Student: What are we starting from?

Tutor: The target is a Kazachstania protein resembling yeast Ahc2, and the binder is a nanobody. All structures and binding outcomes here come from computation, not measurement.

Student: Here is the target sequence: MSKEHDYVQEFQGKDLEENEDLRALLQQKKYLERKLVEKQEFETKLQQLYDQIDRTKNYQELVDGLTNCRALLSEIFTREGQAKRNPLQAGQIELDWSKYGLDLAAYVAEHEQLLKSYEQGMLD

And the starting nanobody: QVQLVESGGGLVQAGGSLRLSCAASGSISNVRLMGWYRQAPGKQRELVATITIGGITAYADSVKGRFTISRDNAKNTVYLQMNSLKPEDTAVYYCRHLVRRGPSLEYYWGQGTQVTVSS

This is the structural model for those sequences.
């Protein structure tokens, strides 16, 4: 009885090790799938903002679009800061946030030159 | 792989005209913003003119009324018609395309074309 009980626990211990490896792989898969969804949702938001700017036909629409871009920049900066304070959650998110921030900031700066020209064009 | 090639620069007398063009030398798509910049000796590169895909334009104060930007979306080509040229317009002129690749942005610059306006 004692040896058979030990054998069953040892065998379940080996099965548990295999199950723990499988469990770790499944958890990693779920984590990666969740991060992919988060990335896709945020990238869709970025593309919608770029589409909004691309569709503008007047300077008020451009102002509205850039206001939305500045709000998203503020969110990116906040998310980047949170990722730095919690590195276990920051890995892939931190890399993506930095790239999004650089691209969006450059885009905003470029389009701000259009707004300056609009202000001058009102004198024409 | 993609290169922007400016053409139409050269030497011109004050009061004259030049037409710059800039075409892509490879396959390029989703060009959203096209523009012309210039850099005079000893100065920083400055915006001359820019145009959105929706047709919104902007010009530097120093060129308003004299320069006209236009684009051909089918050819991914941008033009700068430069009239009433002045010696202070002397610079290397660069074209720039802003390209979207999904959520990412890429900037493409030409190598520049010299414009010299003699008094």
């Amino acid at each position: 009885m004692s040896k058979e009980h030990d054998y069953v626990q040892e065998f379940q211990g080996k099965d548990l090790e295999e199950n723990e490896d499988l469990r770790a792989l499944l958890q990693q898969k779920k984590y990666l799938e969740r991060k992919l969804v988060e990335k896709q949702e945020f990238e869709t938001k970025l593309q919608q903002l770029y589409d909004q700017i691309d569709r503008t036909k007047n300077y008020q629409e451009l102002v509205d679009g850039l206001t939305n871009c500045r709000a998203l920049l503020s969110e990116i900066f906040t998310r980047e800061g949170q990722a730095k304070r919690n590195p276990l959650q920051a890995g892939q998110i931190e890399l993506d946030w930095s790239k999004y921030g650089l691209d969006l900031a450059a885009y905003v700066a470029e389009h701000e030159q259009l707004l300056k020209s609009y202000e001058q064009g009102m004198l024409d | 792989q993609v290169q922007l090639v400016e053409s139409g620069g050269g030497l011109v007398q004050a009061g004259g005209s030049l037409r710059l063009s800039c075409a892509a030398s490879g396959s390029i798509s989703n060009v959203r913003l096209m523009g012309w910049y210039r850099q005079a000796p000893g100065k920083q590169r400055e915006l001359v003119a820019t145009i959105t895909i929706g047709g919104i334009t902007a010009y530097a104060d120093s060129v308003k009324g004299r320069f006209t930007i236009s684009r051909d979306n089918a050819k991914n080509t941008v033009y700068l018609q430069m009239n009433s040229l002045k010696p202070e317009d002397t610079a290397v002129y660069y074209c720039r395309h802003l390209v979207r690749r999904g959520p990412s942005l890429e900037y493409y610059w030409g190598q520049g074309t010299q414009v010299t306006v003699s008094s």

How does it sit?

Tutor: Numbering each chain sequentially, the binder's CDR3 lies against target helices. Its Arg100 forms salt bridges with target Asp51 and Asp54, and its Leu105 nestles against target Tyr50, Asp103 and Tyr107. Binder Arg32 also pairs with Asp54, and binder Arg96 with target Glu110. CDR2 meets the target's Thr56 to Asn58 loop, Tyr59 and Leu114.

Student: What do Thr52 to Phe, Gly54 to Arg, Ala58 to Gly and Leu105 to Trp together do to the interaction?

Tutor: They loosen it, by prediction, and no reliable pose emerges. Binder Ala58 rested against target Leu114, which glycine may not reach, and tryptophan may overfill Leu105's place by target Tyr50 and Tyr107. No single mutation can be blamed, and the starting design remains the parent sequence.

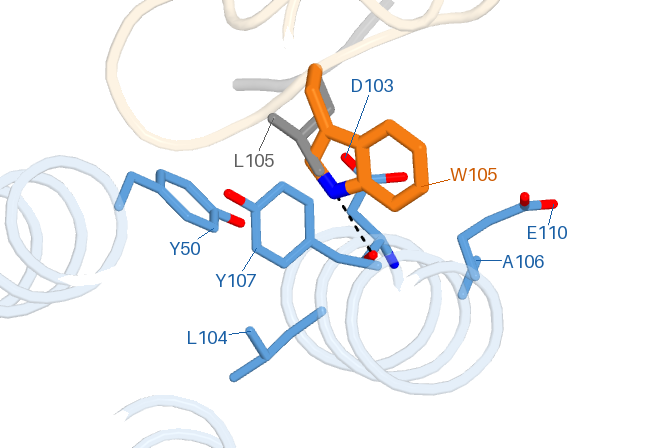
Leu105 to Trp, with the old side chain gray, the new one orange, and target residues including Tyr50, Asp103 and Tyr107 blue. In every panel, a dashed line is a polar contact in that particular model; the text goes by what most predictions agree on, which may be fewer bonds.

Student: With Arg100 to Tyr and Ser104 to Gly, would the complex be more or less stable?

Tutor: Less stable in the model, with no dependable pose. Tyrosine cannot replace Arg100's salt bridges to target Asp51 and Asp54. Binder Ser104 only grazed the target, so the lost charge is the likelier cause. The parent stays.

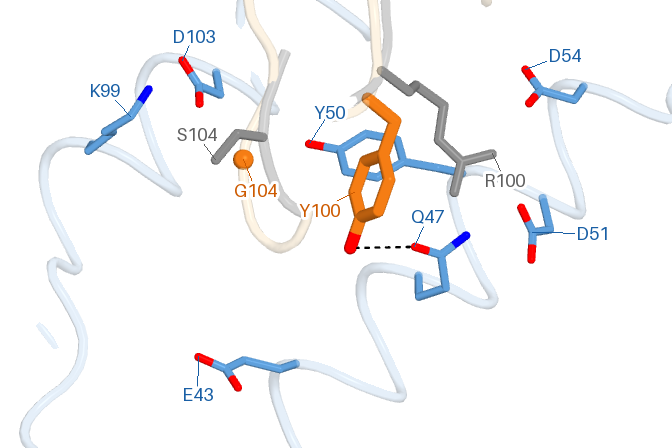
Arg100 to Tyr and Ser104 to Gly, near target Tyr50, Asp51, Asp54, Lys99 and Asp103.

Student: Do Asn30 to Gly, Ile56 to Leu, Ser104 to Ala and Leu105 to Ile reduce binding?

Tutor: No, they increase predicted binding. Binder Leu56 keeps target Lys57, Asn58 and Tyr59, trading Thr56 for Leu62. Binder Ile105 preserves the leucine's contacts, including a backbone hydrogen bond to target Asp103, while positions 30 and 104 make little or no contact. The hydrophobic swaps may fit better, though none is isolated. This candidate becomes the parent sequence.

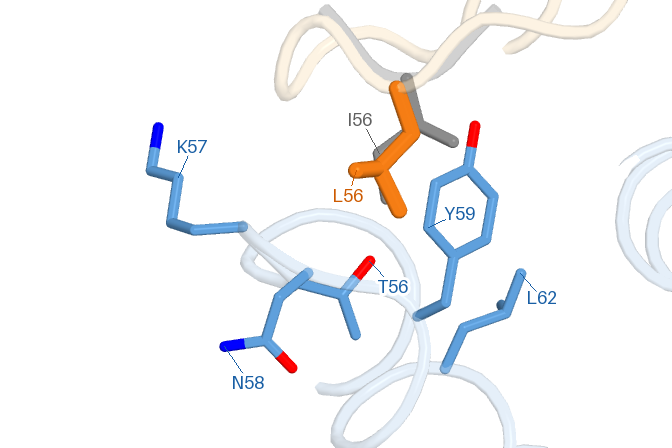
Ile56 to Leu, beside target Thr56, Lys57, Asn58, Tyr59 and Leu62.

Student: Quick check on Arg101 to Glu: gain, loss or wash?

Tutor: A predicted loss, so the parent stands. Neither side chain touches the target steadily, but binder Ile105 loses its hydrogen bond to target Asp103. Reversing the charge may disturb CDR3 or suit this acidic surface poorly.

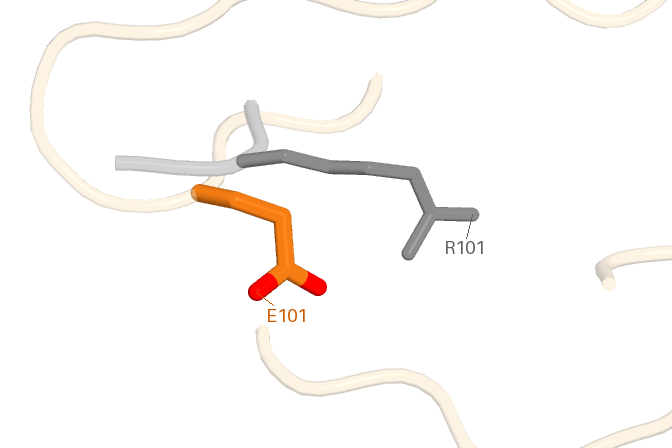
Arg101 to Glu, with no target residue close enough to draw.

Student: Do Leu56 to His and Arg100 to Tyr compromise recognition?

Tutor: Yes, severely, according to the prediction, and the pose becomes uncertain. Histidine puts a polar ring where binder Leu56 met target Tyr59 and Leu62, and Arg100's salt bridges go too. Either could matter, and neither mutation is kept.

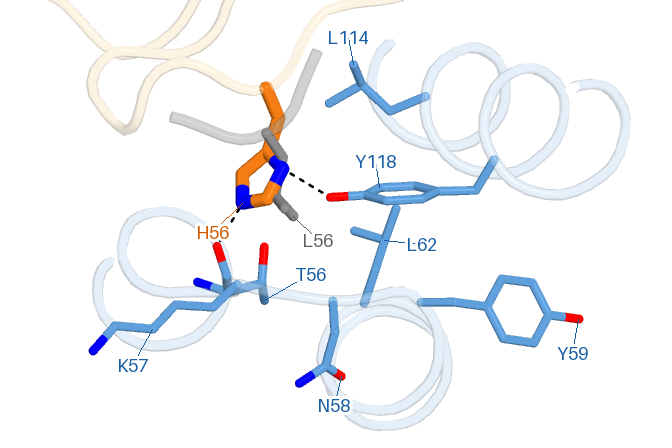
Leu56 to His, near target Lys57, Asn58, Tyr59 and Leu62.

Student: How do Arg32 to Lys, Ala58 to Ile, Arg100 to Ser and Ile105 to Lys affect the interaction?

Tutor: They are predicted to loosen it greatly, leaving no trustworthy pose. Both binder arginines that paired with target Asp54 change, and serine has neither charge nor reach. Lysine at 105 also brings charge against target Tyr50 and Tyr107, where a hydrocarbon side chain sat. The parent is unchanged.

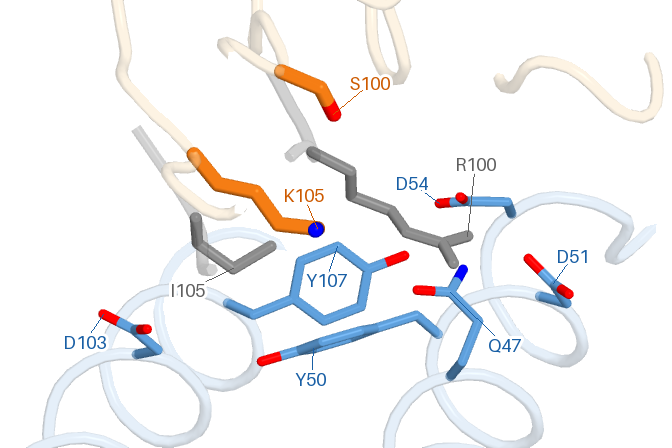
Ile105 to Lys and Arg100 to Ser, with target Tyr50, Asp51, Asp54, Asp103 and Tyr107.

Student: Is the complex more or less stable with Arg32 to Phe, Thr57 to Arg, Arg100 to Gln and Pro103 to Ser?

Tutor: Far less stable, as computed, with no clear placement. Phenylalanine and glutamine cannot form the arginines' salt bridges to target Asp54. Binder Pro103 lay against target Glu43 and Gln47, and replacing it may also slacken the loop. We keep the parent.

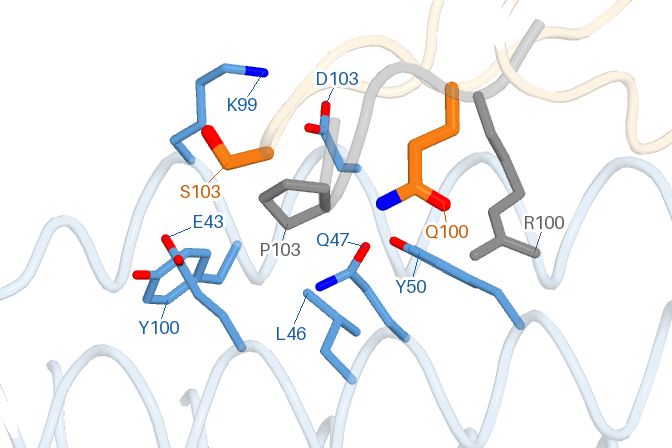
Arg100 to Gln and Pro103 to Ser, overlaid on the parent's pose, near target Glu43, Gln47 and Tyr50.

Student: Is binding reduced by Leu33 to Tyr and Ile105 to Tyr?

Tutor: Yes, predicted binding drops sharply, and the pose is unresolved. Binder Leu33 sat against target Glu110, and Ile105 against target Tyr50 and Tyr107. The larger rings may not fit these spots, so the parent stands.

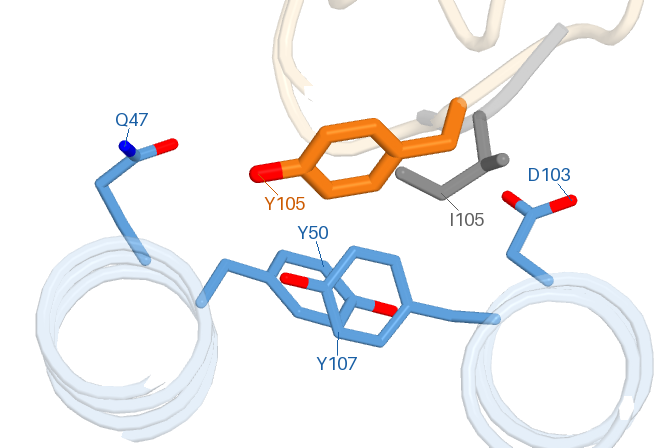
Ile105 to Tyr, beside target Gln47, Tyr50, Asp103 and Tyr107.

Student: Ile28 to Thr with Val31 to Ile: gain, loss or wash?

Tutor: A computed gain, and this becomes the parent sequence. Neither CDR1 position contacts the target steadily, before or after. Elsewhere, binder Leu33 gains target His111, binder Thr52 gains target Leu114, and binder Pro103 forms a backbone hydrogen bond with target Tyr50, though binder Tyr107 loses a hydrogen bond to target Ala106. The effect is presumably indirect, through loop shape.

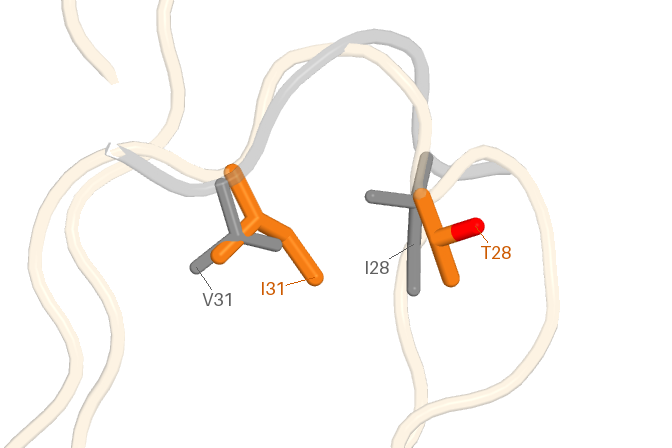
Ile28 to Thr and Val31 to Ile, with no target residue near enough to show.

Student: Does the binder's Tyr107 to Glu compromise recognition?

Tutor: Yes, predicted recognition suffers badly. The tyrosine lay against target Glu110, whereas glutamate makes no steady contact. It probably costs both the ring's packing and some repulsion between acids. The parent keeps tyrosine.

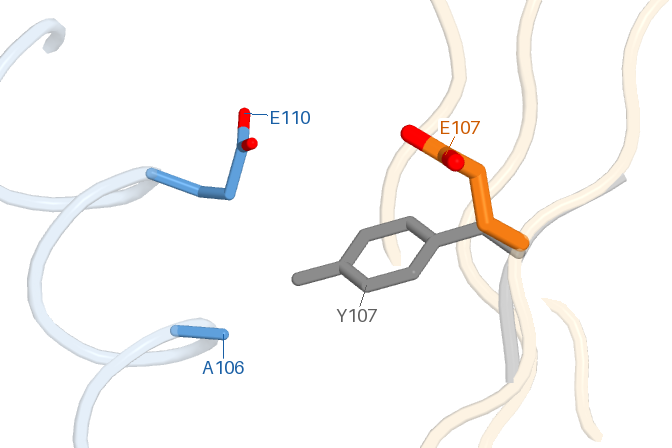
Binder Tyr107 to Glu, near target Ala106 and Glu110.

Student: What happens to the interaction with Leu33 to Ile, Ile53 to Pro, Arg100 to Tyr and Tyr107 to Lys?

Tutor: It loosens greatly in the model, and no convincing pose remains. All these binder residues made contact: Leu33 and Tyr107 with target Glu110, Ile53 and Arg100 with target Asp54. Lysine might complement Glu110, but any benefit is hidden among the other changes. The parent stays.

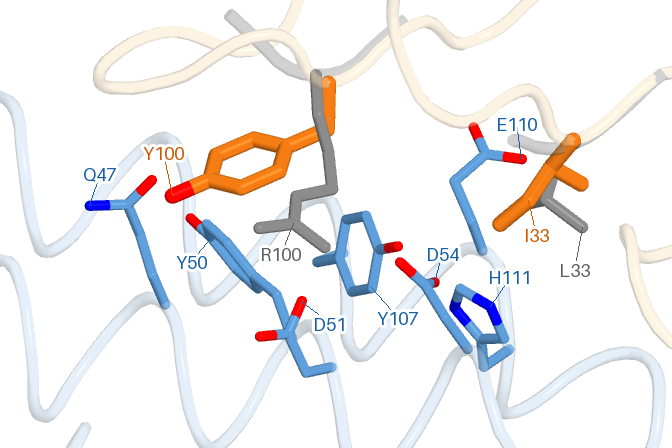
Arg100 to Tyr and Leu33 to Ile, overlaid on the parent's pose, with target Asp51, Asp54, Glu110 and His111.

Student: Would Thr50 to Tyr and Gly102 to Val make the complex more or less stable?

Tutor: Much less stable, by prediction, without a reliable pose. Binder Thr50 touched target Leu114, and binder Gly102 skimmed target Gln47 and Tyr50. Added bulk could crowd either site, and neither mutation carries forward.

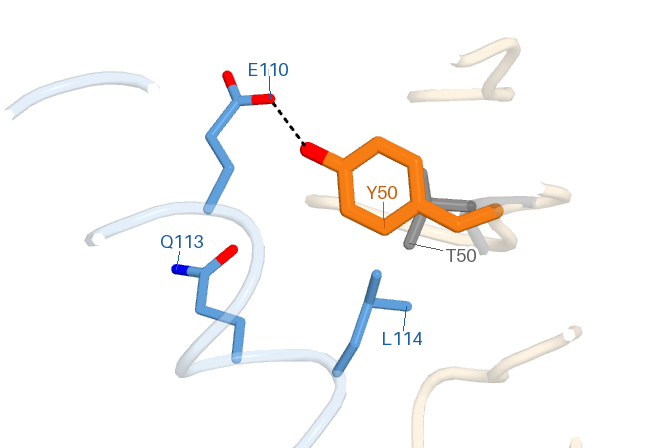
Binder Thr50 to Tyr, beside target Glu110, Gln113 and Leu114.

Student: Do Gly54 to His, Leu56 to Arg, Tyr59 to Leu and Gly102 to Arg reduce binding?

Tutor: Yes, expected binding falls steeply, and the placement is uncertain. Arginine at 56 brings like charge toward target Lys57 and replaces the leucine that met target Leu62. The other positions only brushed the target, though losing glycines could strain the loops. The parent stands.

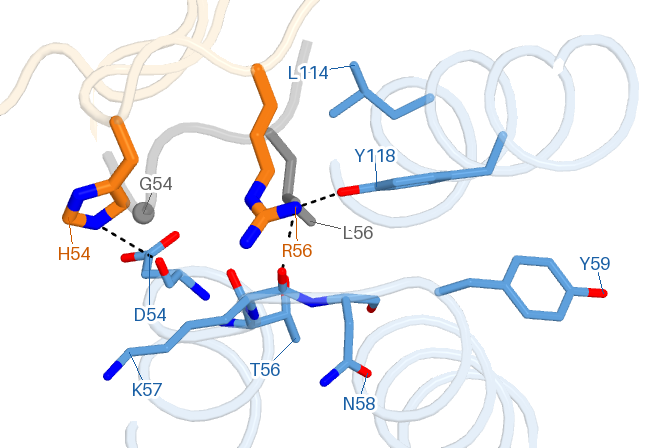
Leu56 to Arg and Gly54 to His, near target Asp54, Thr56, Lys57, Asn58 and Tyr59.

Student: Is Gly102 to Ala a gain, a loss or a wash?

Tutor: A modelled loss, so glycine stays. Alanine still grazes target Gln47 but no longer Tyr50, and neighbouring binder Pro103 shifts from target Glu43 to Tyr100. Since even a methyl group costs something, this turn may need glycine's flexibility, which also fits the valine and arginine candidates.

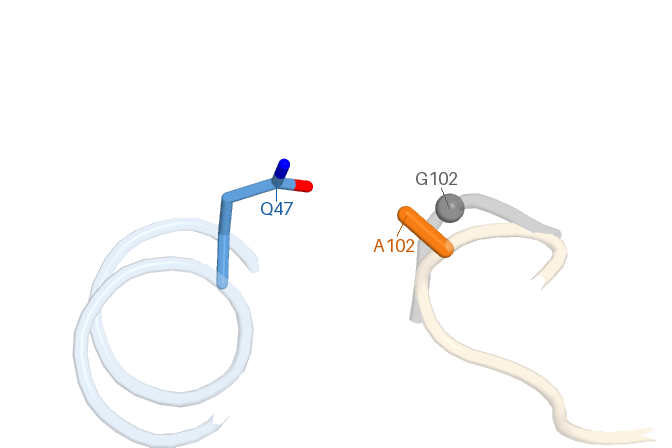
Gly102 to Ala, next to target Gln47.

Student: Does Gly54 to Lys compromise recognition?

Tutor: No, predicted recognition improves, and this becomes the parent sequence. Glycine only brushed target Asp54 and Thr56, while lysine lies against target Arg55 and Thr56. No salt bridge appears, so its long, flexible chain probably helps by adding contact. Arginine and histidine here came with other mutations, so their own effects are unknown.

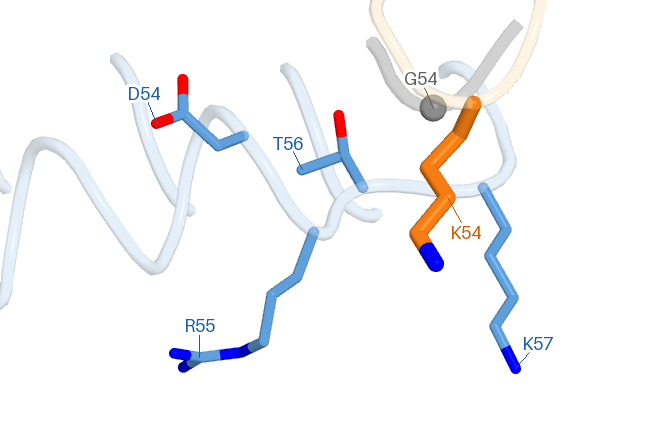
Gly54 to Lys, with target Asp54, Arg55, Thr56 and Lys57.

Student: What do Thr57 to Asn and Leu98 to Asn do to the interaction?

Tutor: They loosen it greatly, as computed. Binder position 57 loses its backbone hydrogen bond to target Tyr59. Binder Asn98 still touches target Tyr107 and swaps packing against Glu110 for a hydrogen bond, but binder Leu33, Arg100 and Pro103 each lose contact elsewhere. The new bond apparently cannot repay those losses, so the parent stays.

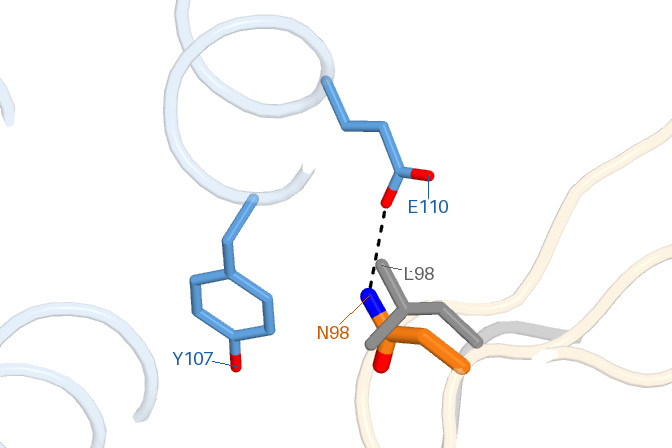
Leu98 to Asn, beside target Tyr107 and Glu110.

Student: With Arg96 to Lys and Ala104 to Lys, is the complex more or less stable?

Tutor: Less stable, the prediction says. Binder Lys96 retains the salt bridge to target Glu110, but binder Lys104 presses against target Lys99, which alanine only skimmed. Repulsion there is the likelier cause, though it is not isolated. We keep the parent.

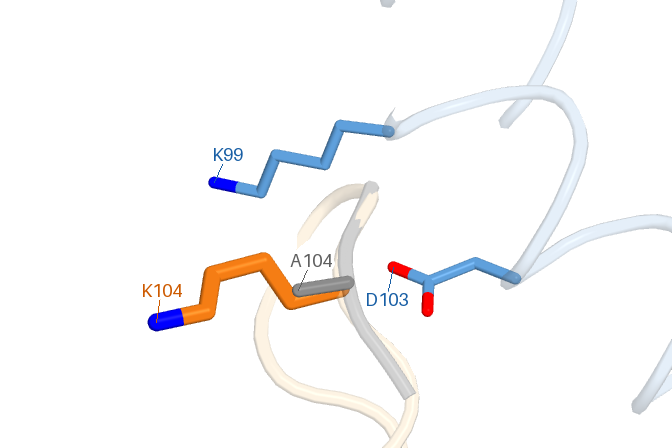
Ala104 to Lys, near target Lys99 and Asp103.

Student: Does Glu106 to Val reduce binding?

Tutor: No, predicted binding holds about level. Neither side chain contacts the target steadily. Binder Tyr107 gains a hydrogen bond to target Glu110 without evident benefit, and the parent is retained.

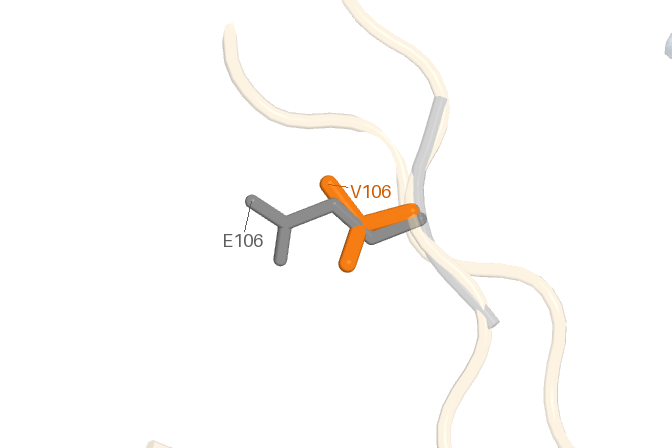
Glu106 to Val, with no target residue within drawing range.

Student: Which design is best overall?

Tutor: The one carrying Ile28 to Thr, Asn30 to Gly, Val31 to Ile, Gly54 to Lys, Ile56 to Leu, Ser104 to Ala and Leu105 to Ile. It is predicted to bind far better than the start, with a confidently modelled interface.

Its sequence is: QVQLVESGGGLVQAGGSLRLSCAASGSTSGIRLMGWYRQAPGKQRELVATITIKGLTAYADSVKGRFTISRDNAKNTVYLQMNSLKPEDTAVYYCRHLVRRGPAIEYYWGQGTQVTVSS

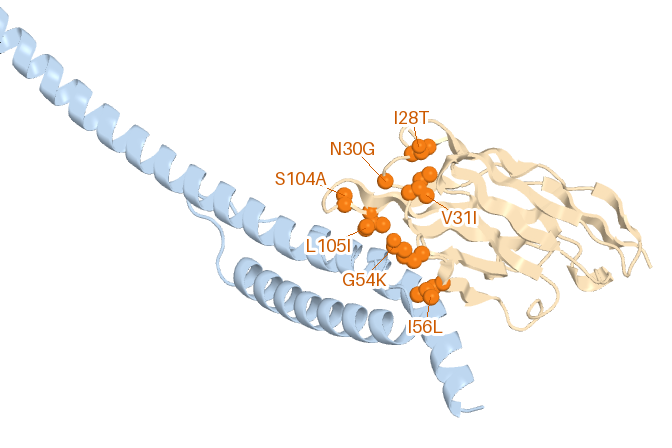
The whole final complex, with the target pale blue, the binder pale orange, and side chains that differ from the start as orange spheres.

Student: So what does this target want from a binder?

Tutor: The predictions favor positive charge facing its acids: binder Arg32 and Arg100 at target Asp54, with Arg100 also reaching Asp51, and binder Arg96 at target Glu110. Every candidate replacing Arg100 fares worse, though it never changes alone. They also favor medium-sized aliphatic side chains at binder positions 33, 56, 98 and 105, with the last two against target Tyr107, and a preserved backbone hydrogen bond from binder Thr57 to target Tyr59. Single mutations support lysine at binder position 54, glycine at 102 and tyrosine at 107.

They disfavor glutamate at binder positions 101 and 107. Less certainly, because the evidence comes from combined mutations, they argue against large rings at binder positions 33, 50 and 105, and against positive charge beside target Lys57 or Lys99.